# Nanobody substitutions against a (2Fe-2S) ferredoxin domain-containing protein from Alphaproteobacteria

Target sequence: MKRVRSNWQGAVLVCGKCQKKLKGGFGPKRKNSLTKELRAHCGLAKGRKGRLGIVEVKCLDICPKKAVVALNTNHSGVWQIIEPGSDMEHVTAALGIDCQAEPGS

Starting nanobody (VHH), numbered sequentially along the chain: QVQLVESGGGLVQPGGSLRLSCAASGFTISDYAMGWYRQAPGKQRELVARFYSDLPSYYADSVKGRFTISGDNAKNTVYLQMNSLKPEDTAVYYCNAEDIYGYISRDSPRYWGQGTQVTVSS

A model of the two together, with the target as the first chain:
Amino acid sequence: MKRVRSNWQGAVLVCGKCQKKLKGGFGPKRKNSLTKELRAHCGLAKGRKGRLGIVEVKCLDICPKKAVVALNTNHSGVWQIIEPGSDMEHVTAALGIDCQAEPGS
Amino acid sequence: QVQLVESGGGLVQPGGSLRLSCAASGFTISDYAMGWYRQAPGKQRELVARFYSDLPSYYADSVKGRFTISGDNAKNTVYLQMNSLKPEDTAVYYCNAEDIYGYISRDSPRYWGQGTQVTVSS
């Protein structure tokens, strides 16, 4: 069995089905997926070298209409239902993930 | 009625200490992510520290090792202990509460205090 090291201190699981149905909804022009916007807001690289993983999963078996389900693996008992247009400072606070905020508006 | 009332600001010399308090009413702090933000003249507001009842606290790199955020559920109050203060810490400090349960939207409640001035000057 081979092993690969990672810098992840945890992960955010994001419902891929929710994001696919919503086709964006986040960021300044609401063009970005939640996944993309979280990475941008927190300055995260893709892959195992980032401090936090952002992982799309197929389905979390919660099917909100116009929203995305996500959870922090370090707080997996609390799942968040996140509407398009939600502020990333609020979203990251609610998910319990620490990151530097982009300059706000 | 939700209300956040900050106190404990003031004038202090470099190297000194202050303890900010944020007394909350109208909600229970253990149900919220409680934060301290600051805004210096001509700069954007920045997150300084955030307290979670069930996760480790967050600190901005500029204050790590000098500031400590804590919560007292019995008094429904969040504190920011600020040690080894520098002139760069001069700002208005705002208490913030983010509703972290359930449904997150543009309309989700986010609460702010009116702010307390901290001035670090020799």
């Amino acid at each position: 069995m081979k092993r690969v090291r990672s810098n992840w201190q945890g992960a955010v699981l994001v419902c891929g089905k929710c994001q696919k149905k919503l086709k964006g909804g986040f960021g300044p022009k609401r063009k970005n997926s939640l996944t993309k916007e979280l990475r941008a807001h927190c300055g995260l690289a893709k892959g195992r070298k980032g401090r936090l993983g952002i992982v799309e999963v197929k389905c979390l078996d919660i099917c909100p209409k116009k929203a995305v389900v996500a959870l922090n693996t370090n707080h997996s008992g609390v799942w968040q239902i996140i509407e398009p247009g939600s502020d990333m400072e609020h979203v990251t606070a609610a998910l319990g993930i620490d990151c530097q905020a982009e300059p706000g508006s | 009625q939700v209300q956040l009332v900050e106190s404990g600001g003031g004038l202090v010399q470099p190297g000194g200490s202050l303890r900010l308090s944020c007394a909350a009413s109208g909600f229970t702090i253990s149900d919220y992510a409680m934060g301290w933000y600051r805004q210096a003249p001509g700069k954007q507001r920045e997150l300084v520290a955030r307290f979670y009842s069930d996760l480790p606290s967050y600190y901005a790199d500029s204050v790590k090792g000098r500031f400590t955020i804590s919560g007292d559920n019995a008094k429904n109050t969040v504190y920011l202990q600020m040690n080894s203060l520098k002139p760069e810490d001069t700002a208005v400090y705002y208490c913030n509460a983010e509703d972290i349960y359930g449904y997150i939207s543009r309309d989700s409640p986010r609460y702010w205090g009116q702010g307390t001035q901290v001035t670090v000057s020799s």

Every structure and binding outcome here came from computational prediction, and none was measured.

## 1. Y to I at position 58

With Y to I at position 58 of the binder, predicted affinity roughly matched that of the starting design, which remained the working design. This CDR2 tyrosine had rested against target D98 and C99. Isoleucine kept D98 and traded C99 for G96 and I97, while binder D54 lost its hydrogen bond to target H75. The gains and losses may have cancelled, and the aromatic ring appeared replaceable.

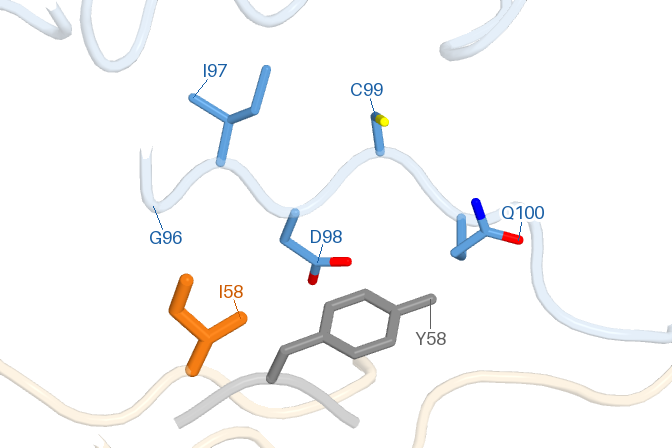
Y to I at position 58 near target G96 through Q100, with the old side chain gray, the new one orange and target residues blue. In every panel, a dashed line is a polar contact in that particular model; the text goes by what most predictions agree on, which may be fewer bonds.

## 2. S to Y at position 57

If S to Y at position 57 went ahead, the working design was predicted to be by far the better binder. This CDR2 serine had no stable contact with the target, and the tyrosine mutant could not be placed reliably. A bulky ring might have disturbed the loop, but the contacts offered no explanation.

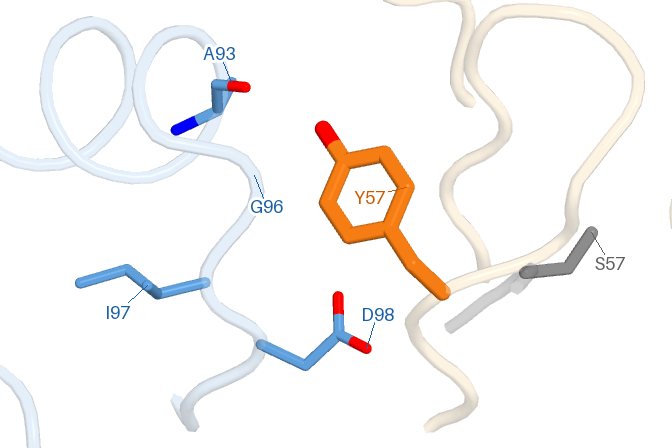
S to Y at position 57, overlaid on the earlier pose, with target A93, G96, I97 and D98.

## 3. R to N at position 110

For the mutant with R to N at position 110, predicted binding deteriorated sharply. The CDR3 arginine had formed salt bridges with target D87 and E89 and lain against target H90. Asparagine is shorter and neutral, and the mutant had no dependable pose. Losing both reach and positive charge beside this acidic patch was a plausible cause.

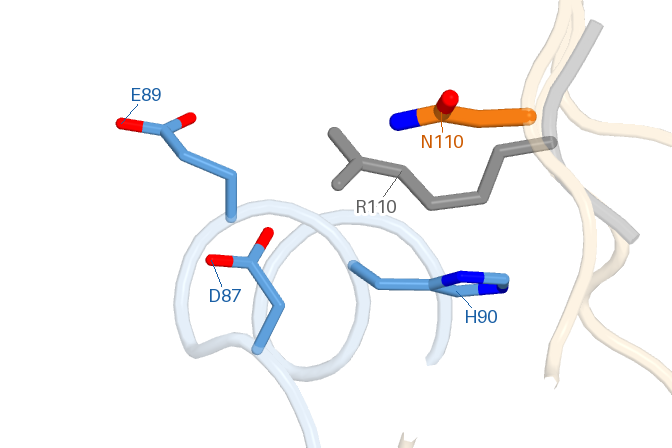
R to N at position 110, with target D87, E89 and H90.

## 4. D to A at position 54 and S to A at position 105

With D to A at position 54 and S to A at position 105, predicted affinity fell far below that of the working design. Binder D54 in CDR2 had hydrogen-bonded to target H75, and binder S105 in CDR3 had touched target E83. Alanine removed a polar group from each site, and the complex became uncertain. Because the substitutions came together, neither could be blamed individually.

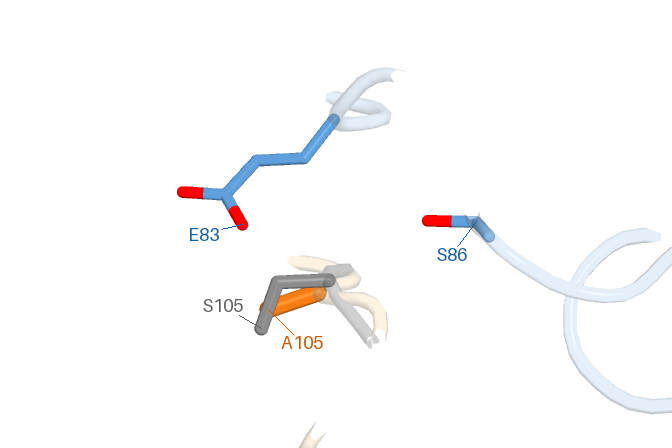
S to A at position 105, with target E83 and S86.

## 5. S to T at position 57

If S to T at position 57 was made, the working design was expected to bind much better than the mutant. Threonine adds only a methyl group to a serine that had no lasting target contact, yet no convincing complex emerged. Since tyrosine had fared similarly, CDR2 may have needed a small, unbranched residue here to hold its shape.

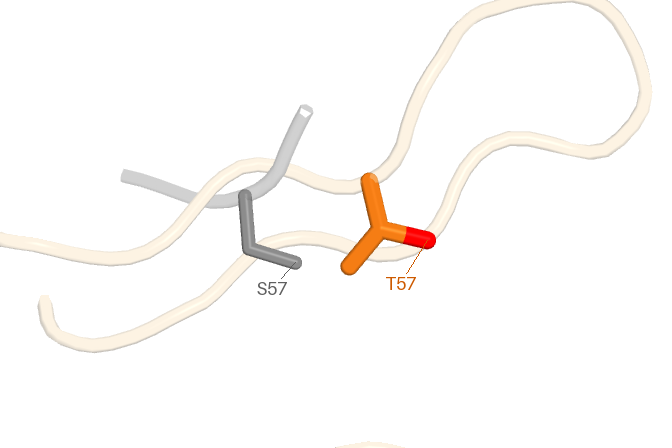
S to T at position 57, with no target residue close enough to be drawn.

## 6. Y to H at position 52

For Y to H at position 52, modelled binding became much weaker. The CDR2 tyrosine had hydrogen-bonded to the backbone of target A93 and packed against target G96, around the end of a helix. The mutant's placement was unreliable. Histidine can form hydrogen bonds too, but its shorter side chain probably could not reach the same backbone atom.

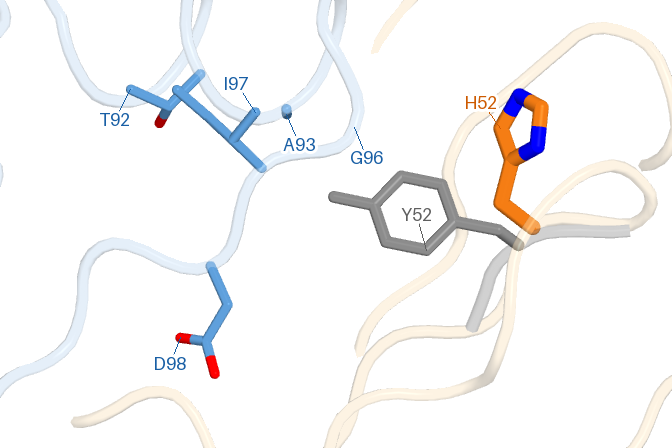
Y to H at position 52, with target T92, A93, G96, I97 and D98.

## 7. I to F at position 100

The mutant with I to F at position 100 had far lower predicted affinity than the working design. This CDR3 isoleucine had packed against target A94 while making a backbone hydrogen bond to target Q80. With phenylalanine, no trustworthy pose was found. Both residues are hydrophobic, so shape was the likelier problem: a broad, flat ring may not have fitted between the target's strand and helix.

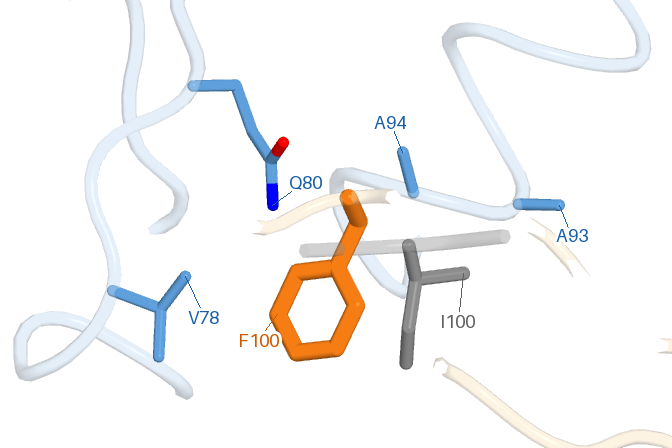
I to F at position 100, with target V78, Q80, A93 and A94.

## 8. Y to F at position 52

If Y to F at position 52 went ahead, the working design was predicted to remain much the stronger binder. Phenylalanine retains the ring that had lain against target G96 but lacks the hydroxyl for bonding to the target A93 backbone. It gave no reliable complex. Together with the histidine result, this suggested that the site needed a hydrogen-bonding group at tyrosine's full reach.

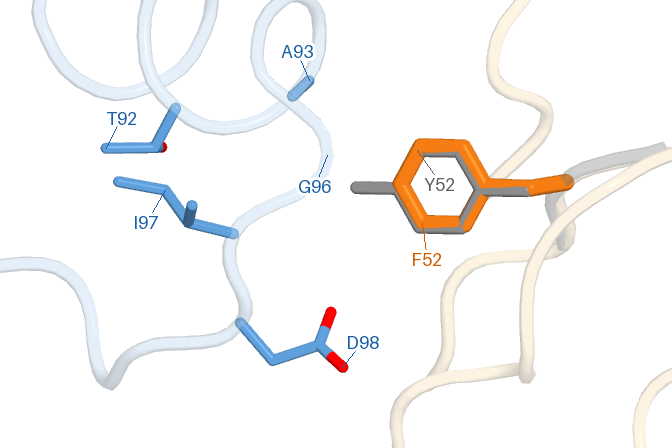
Y to F at position 52, overlaid on the earlier pose, with target T92, A93, G96, I97 and D98.

## 9. P to G at position 109

For P to G at position 109, predicted binding improved, and this mutant became the working design. The CDR3 proline had no persistent target contact, and glycine only grazed target H90. Elsewhere, binder Y52 gained packing against target A93, and binder R110 against target D87. Proline restricts the backbone while glycine frees it, so the loop may have settled more comfortably against the target.

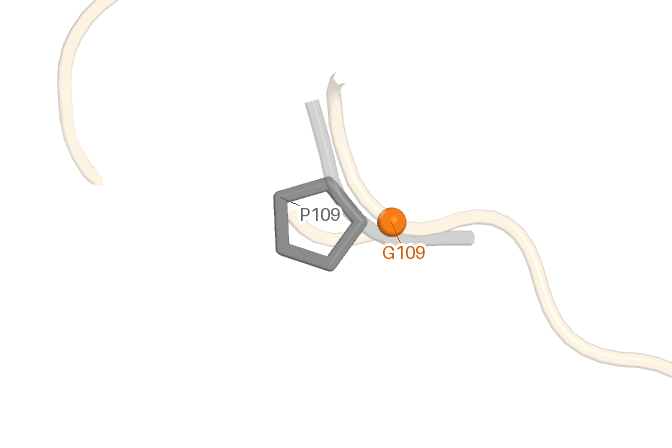
P to G at position 109, with no target residue near enough to appear.

## 10. S to D at position 108

With S to D at position 108, computed affinity dropped well below that of the new working design. The CDR3 serine had only brushed target H90, and the aspartate mutant could not be positioned with confidence. So faint a contact explained little. Added bulk or a negative charge near the target's acidic surface might have been responsible.

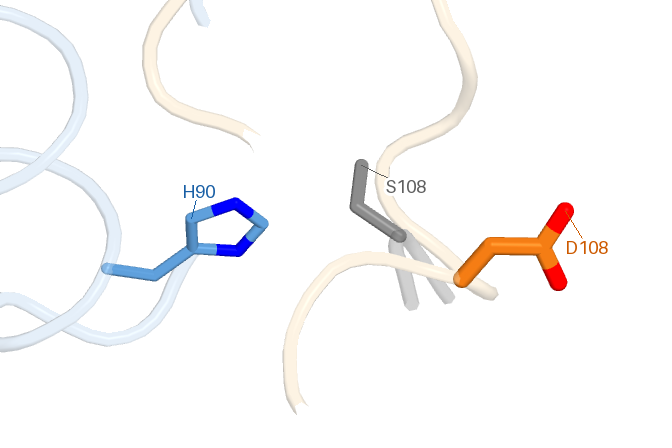
S to D at position 108, overlaid on the earlier pose, with target H90.

## 11. Y to F at position 52, with G109 present

If Y to F at position 52 was added to the G109 design, the working design was again expected to be far the better binder. Here the tyrosine had packed against target A93 and G96 and hydrogen-bonded to both the A93 backbone and target D98. Phenylalanine once more left the pose unresolved. Seeing this in two backgrounds strengthened the case for the hydroxyl.

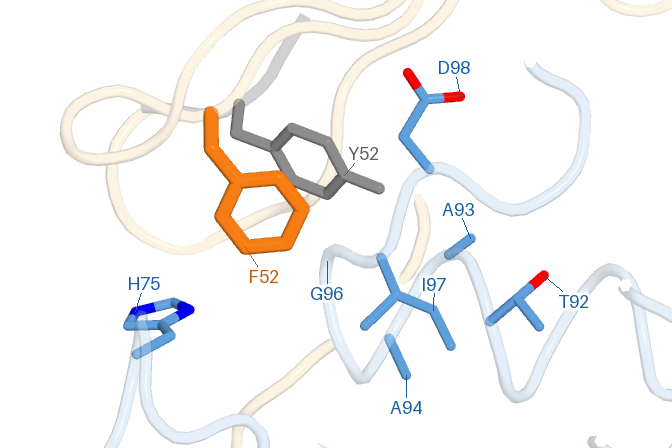
Y to F at position 52, with target H75, T92 through A94, and G96 through D98.

## 12. S to L at position 108

For the mutant with S to L at position 108, predicted binding worsened greatly. Leucine replaced serine's light touch on target H90 with no definable arrangement at all. As neutral leucine and charged aspartate had fared alike, charge could not be the common cause. Serine's small size or its influence on the CDR3 backbone fitted both results better.

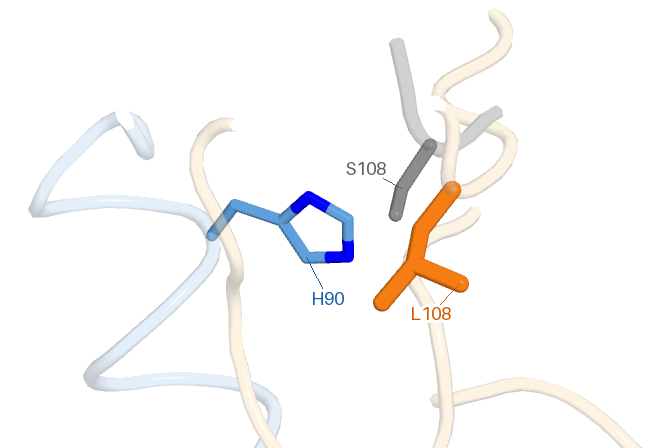
S to L at position 108, overlaid on the earlier pose, with target H90.

## 13. Y to R at position 103 and S to R at position 108

With Y to R at position 103 and S to R at position 108, predicted affinity was far lower than the working design's. Binder Y103 had rested on target I81, and binder S108 had skimmed target H90. Two long, positive side chains in CDR3 produced no credible pose, despite the acidic residues on the target. The result fitted a preference for serine at 108, but did not isolate either arginine.

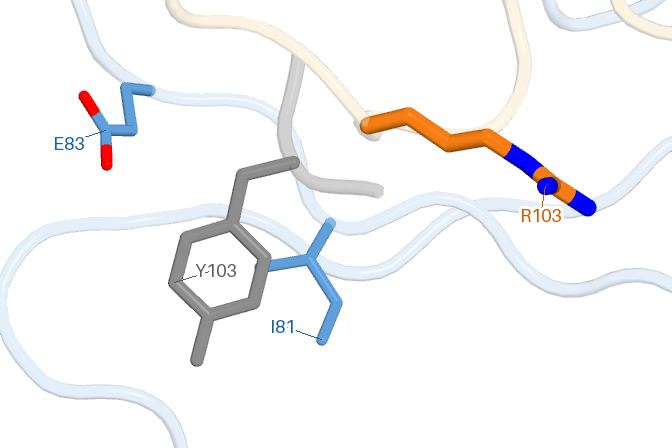
Y to R at position 103, overlaid on the earlier pose, with target I81 and E83.

## 14. Y to G at position 58

If Y to G at position 58 was made, the working design was predicted to outperform the mutant by a wide margin. Tyrosine had packed against target D98, whereas the glycine mutant found no secure placement. Since isoleucine had been tolerated earlier, the position seemed to need some side-chain bulk, either to cover the target loop or to steady CDR2.

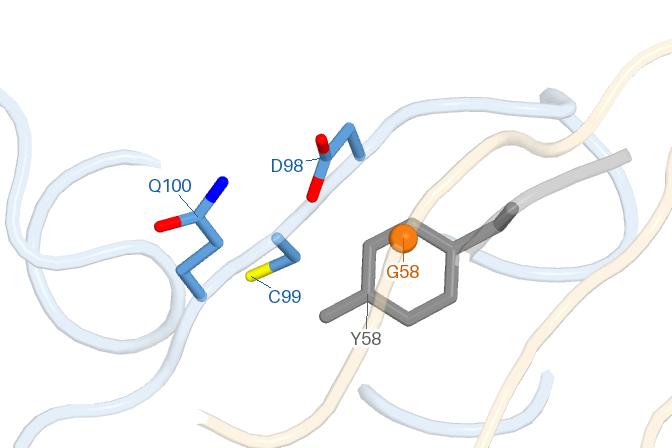
Y to G at position 58, with target D98, C99 and Q100.

## 15. I to L at position 104

For I to L at position 104, modelled binding deteriorated severely. This CDR3 isoleucine had made backbone-to-backbone hydrogen bonds with target I81 and E83, plus a backbone hydrogen bond to target S86. It had also packed against target I82, H90, V91 and A94. Leucine is the same size but branches farther from the backbone, and it yielded no reliable pose. Isoleucine's branching probably suited both the strand-like pairing and the space beside the helix.

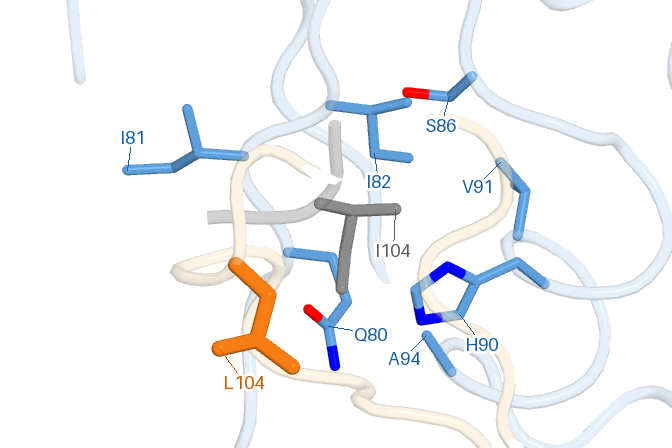
I to L at position 104, overlaid on the earlier pose, with target Q80 through I82, S86, H90, V91 and A94.

## 16. E to Y at position 98 and Y to S at position 101

With E to Y at position 98 and Y to S at position 101, predicted affinity rose far above the working design's, and both CDR3 substitutions were carried forward. Binder E98 had packed against target H90 and A93, and tyrosine kept those contacts while adding target E89. Neither residue at binder position 101 held a steady target contact.

In the framework, binder Y37 gained a hydrogen bond to target E89, while binder R45 lost its salt bridge to that residue. Binder R50 lost its packing on target D98, and binder Y52 its hydrogen bond to it. Replacing a negative charge near the acidic helix with a broad, neutral ring plausibly helped, but the serine's share could not be separated.

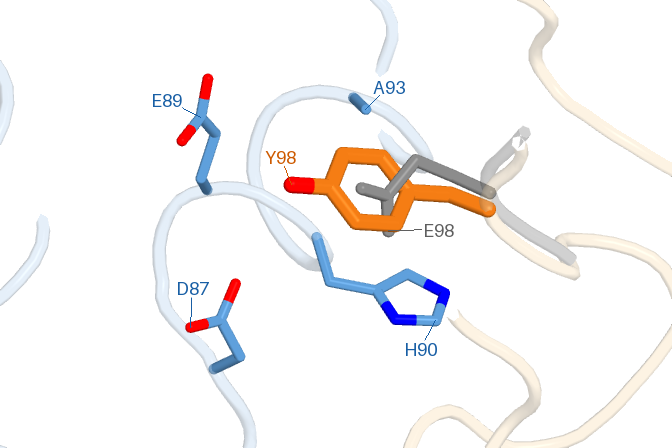
E to Y at position 98, with target D87, E89, H90 and A93.

## 17. Y to V at position 103

If Y to V at position 103 went ahead, the mutant was predicted to outperform the working design, so valine was kept. Both side chains packed against target I81 and E83, so the contacts did not explain the gain. Valine favors extended backbones and may have supported the strand pairing made by neighboring binder I104.

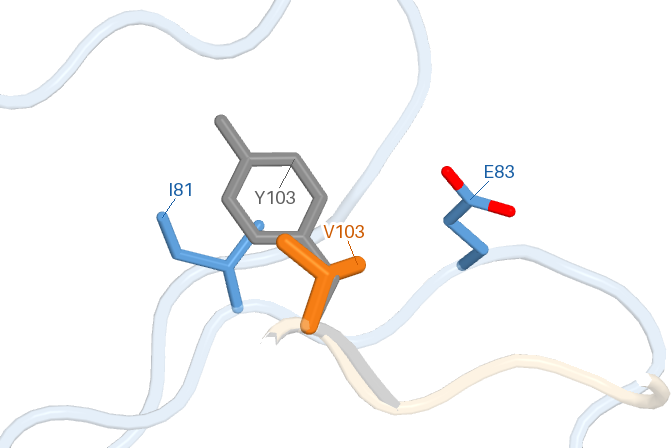
Y to V at position 103, with target I81 and E83.

## 18. Y to I at position 58 and S to F at position 105

For Y to I at position 58 with S to F at position 105, predicted binding fell steeply. Isoleucine kept the contact with target D98 and added target G96, while phenylalanine touched target E83 as serine had. Binder R110 even gained a salt bridge to target D87, so lost contacts did not account for the drop. Isoleucine alone had been roughly neutral, which cast suspicion on the hydrophobic ring beside charged E83, although that comparison came from an earlier background.

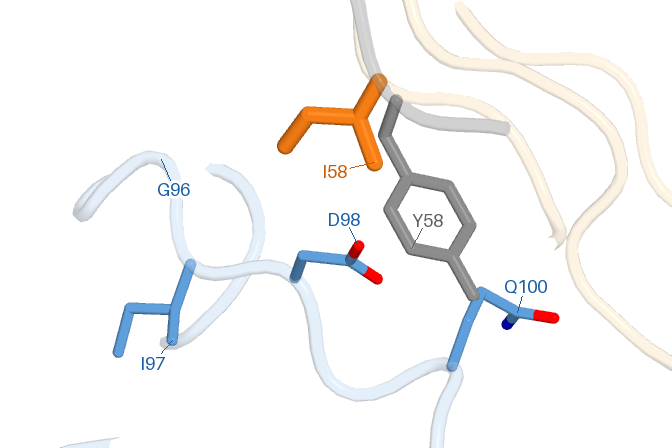
Y to I at position 58, with target G96, I97, D98 and Q100.

## 19. L to V at position 55

With L to V at position 55, predicted affinity was about level with that of the working design, which kept its leucine. The CDR2 leucine had packed against target H75, and the shorter valine leaned on target N74 instead. One modest loop contact seemed able to stand in for the other.

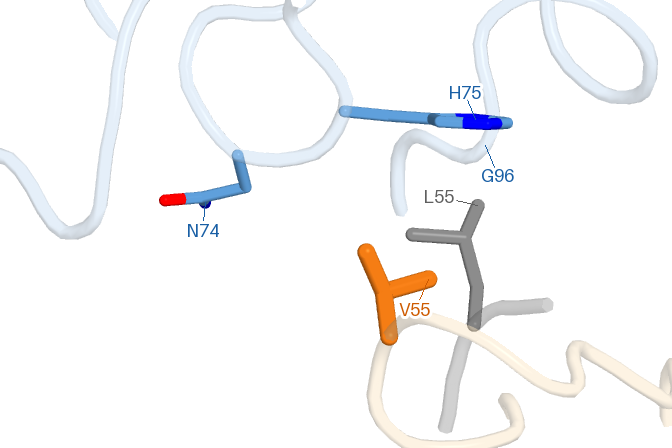
L to V at position 55, with target N74, H75 and G96.

## The final design and what the predictions favored

The best design overall was mutant 17, which was predicted to bind far better than the starting nanobody and had a confidently modelled interface. Its four substitutions all lay in CDR3: E to Y at position 98, Y to S at position 101, Y to V at position 103 and P to G at position 109.

Final sequence: QVQLVESGGGLVQPGGSLRLSCAASGFTISDYAMGWYRQAPGKQRELVARFYSDLPSYYADSVKGRFTISGDNAKNTVYLQMNSLKPEDTAVYYCNAYDISGVISRDSGRYWGQGTQVTVSS

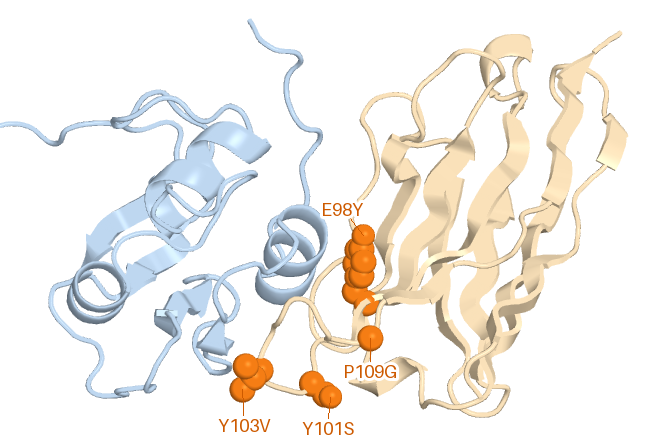
The whole final complex, with the target pale blue, the binder pale orange and the side chains that differ from the start as orange spheres.

The predictions favored a CDR3 that paired with the target backbone at I81 and E83 while covering the E89 to A94 helix. That meant isoleucine at binder positions 100 and 104, a compact, branched valine at 103 and a flexible glycine at 109. Tyrosine at binder position 98 suited the helix face, at least alongside serine at 101. Arginine was preferred to asparagine at binder position 110, although it kept only its packing on target H90 in the final model.

In CDR2, the predictions favored tyrosine at 52, with its hydroxyl reaching the target A93 backbone, and a substantial side chain at 58 against target D98. Position 55 accepted leucine or valine. The final model also had binder D54 hydrogen-bonded to target H75, binder R50 salt-bridged to target D98 and framework Y37 hydrogen-bonded to target E89, though none of these was tested alone.

The changes to avoid, according to the predictions, were removing the hydroxyl at binder position 52, stripping the side chain from 58, reshaping the isoleucines at 100 or 104, and enlarging the serines at 57 or 108, however little they touched the target. Serine also looked the safer choice at 105, though it was only ever replaced in double mutants.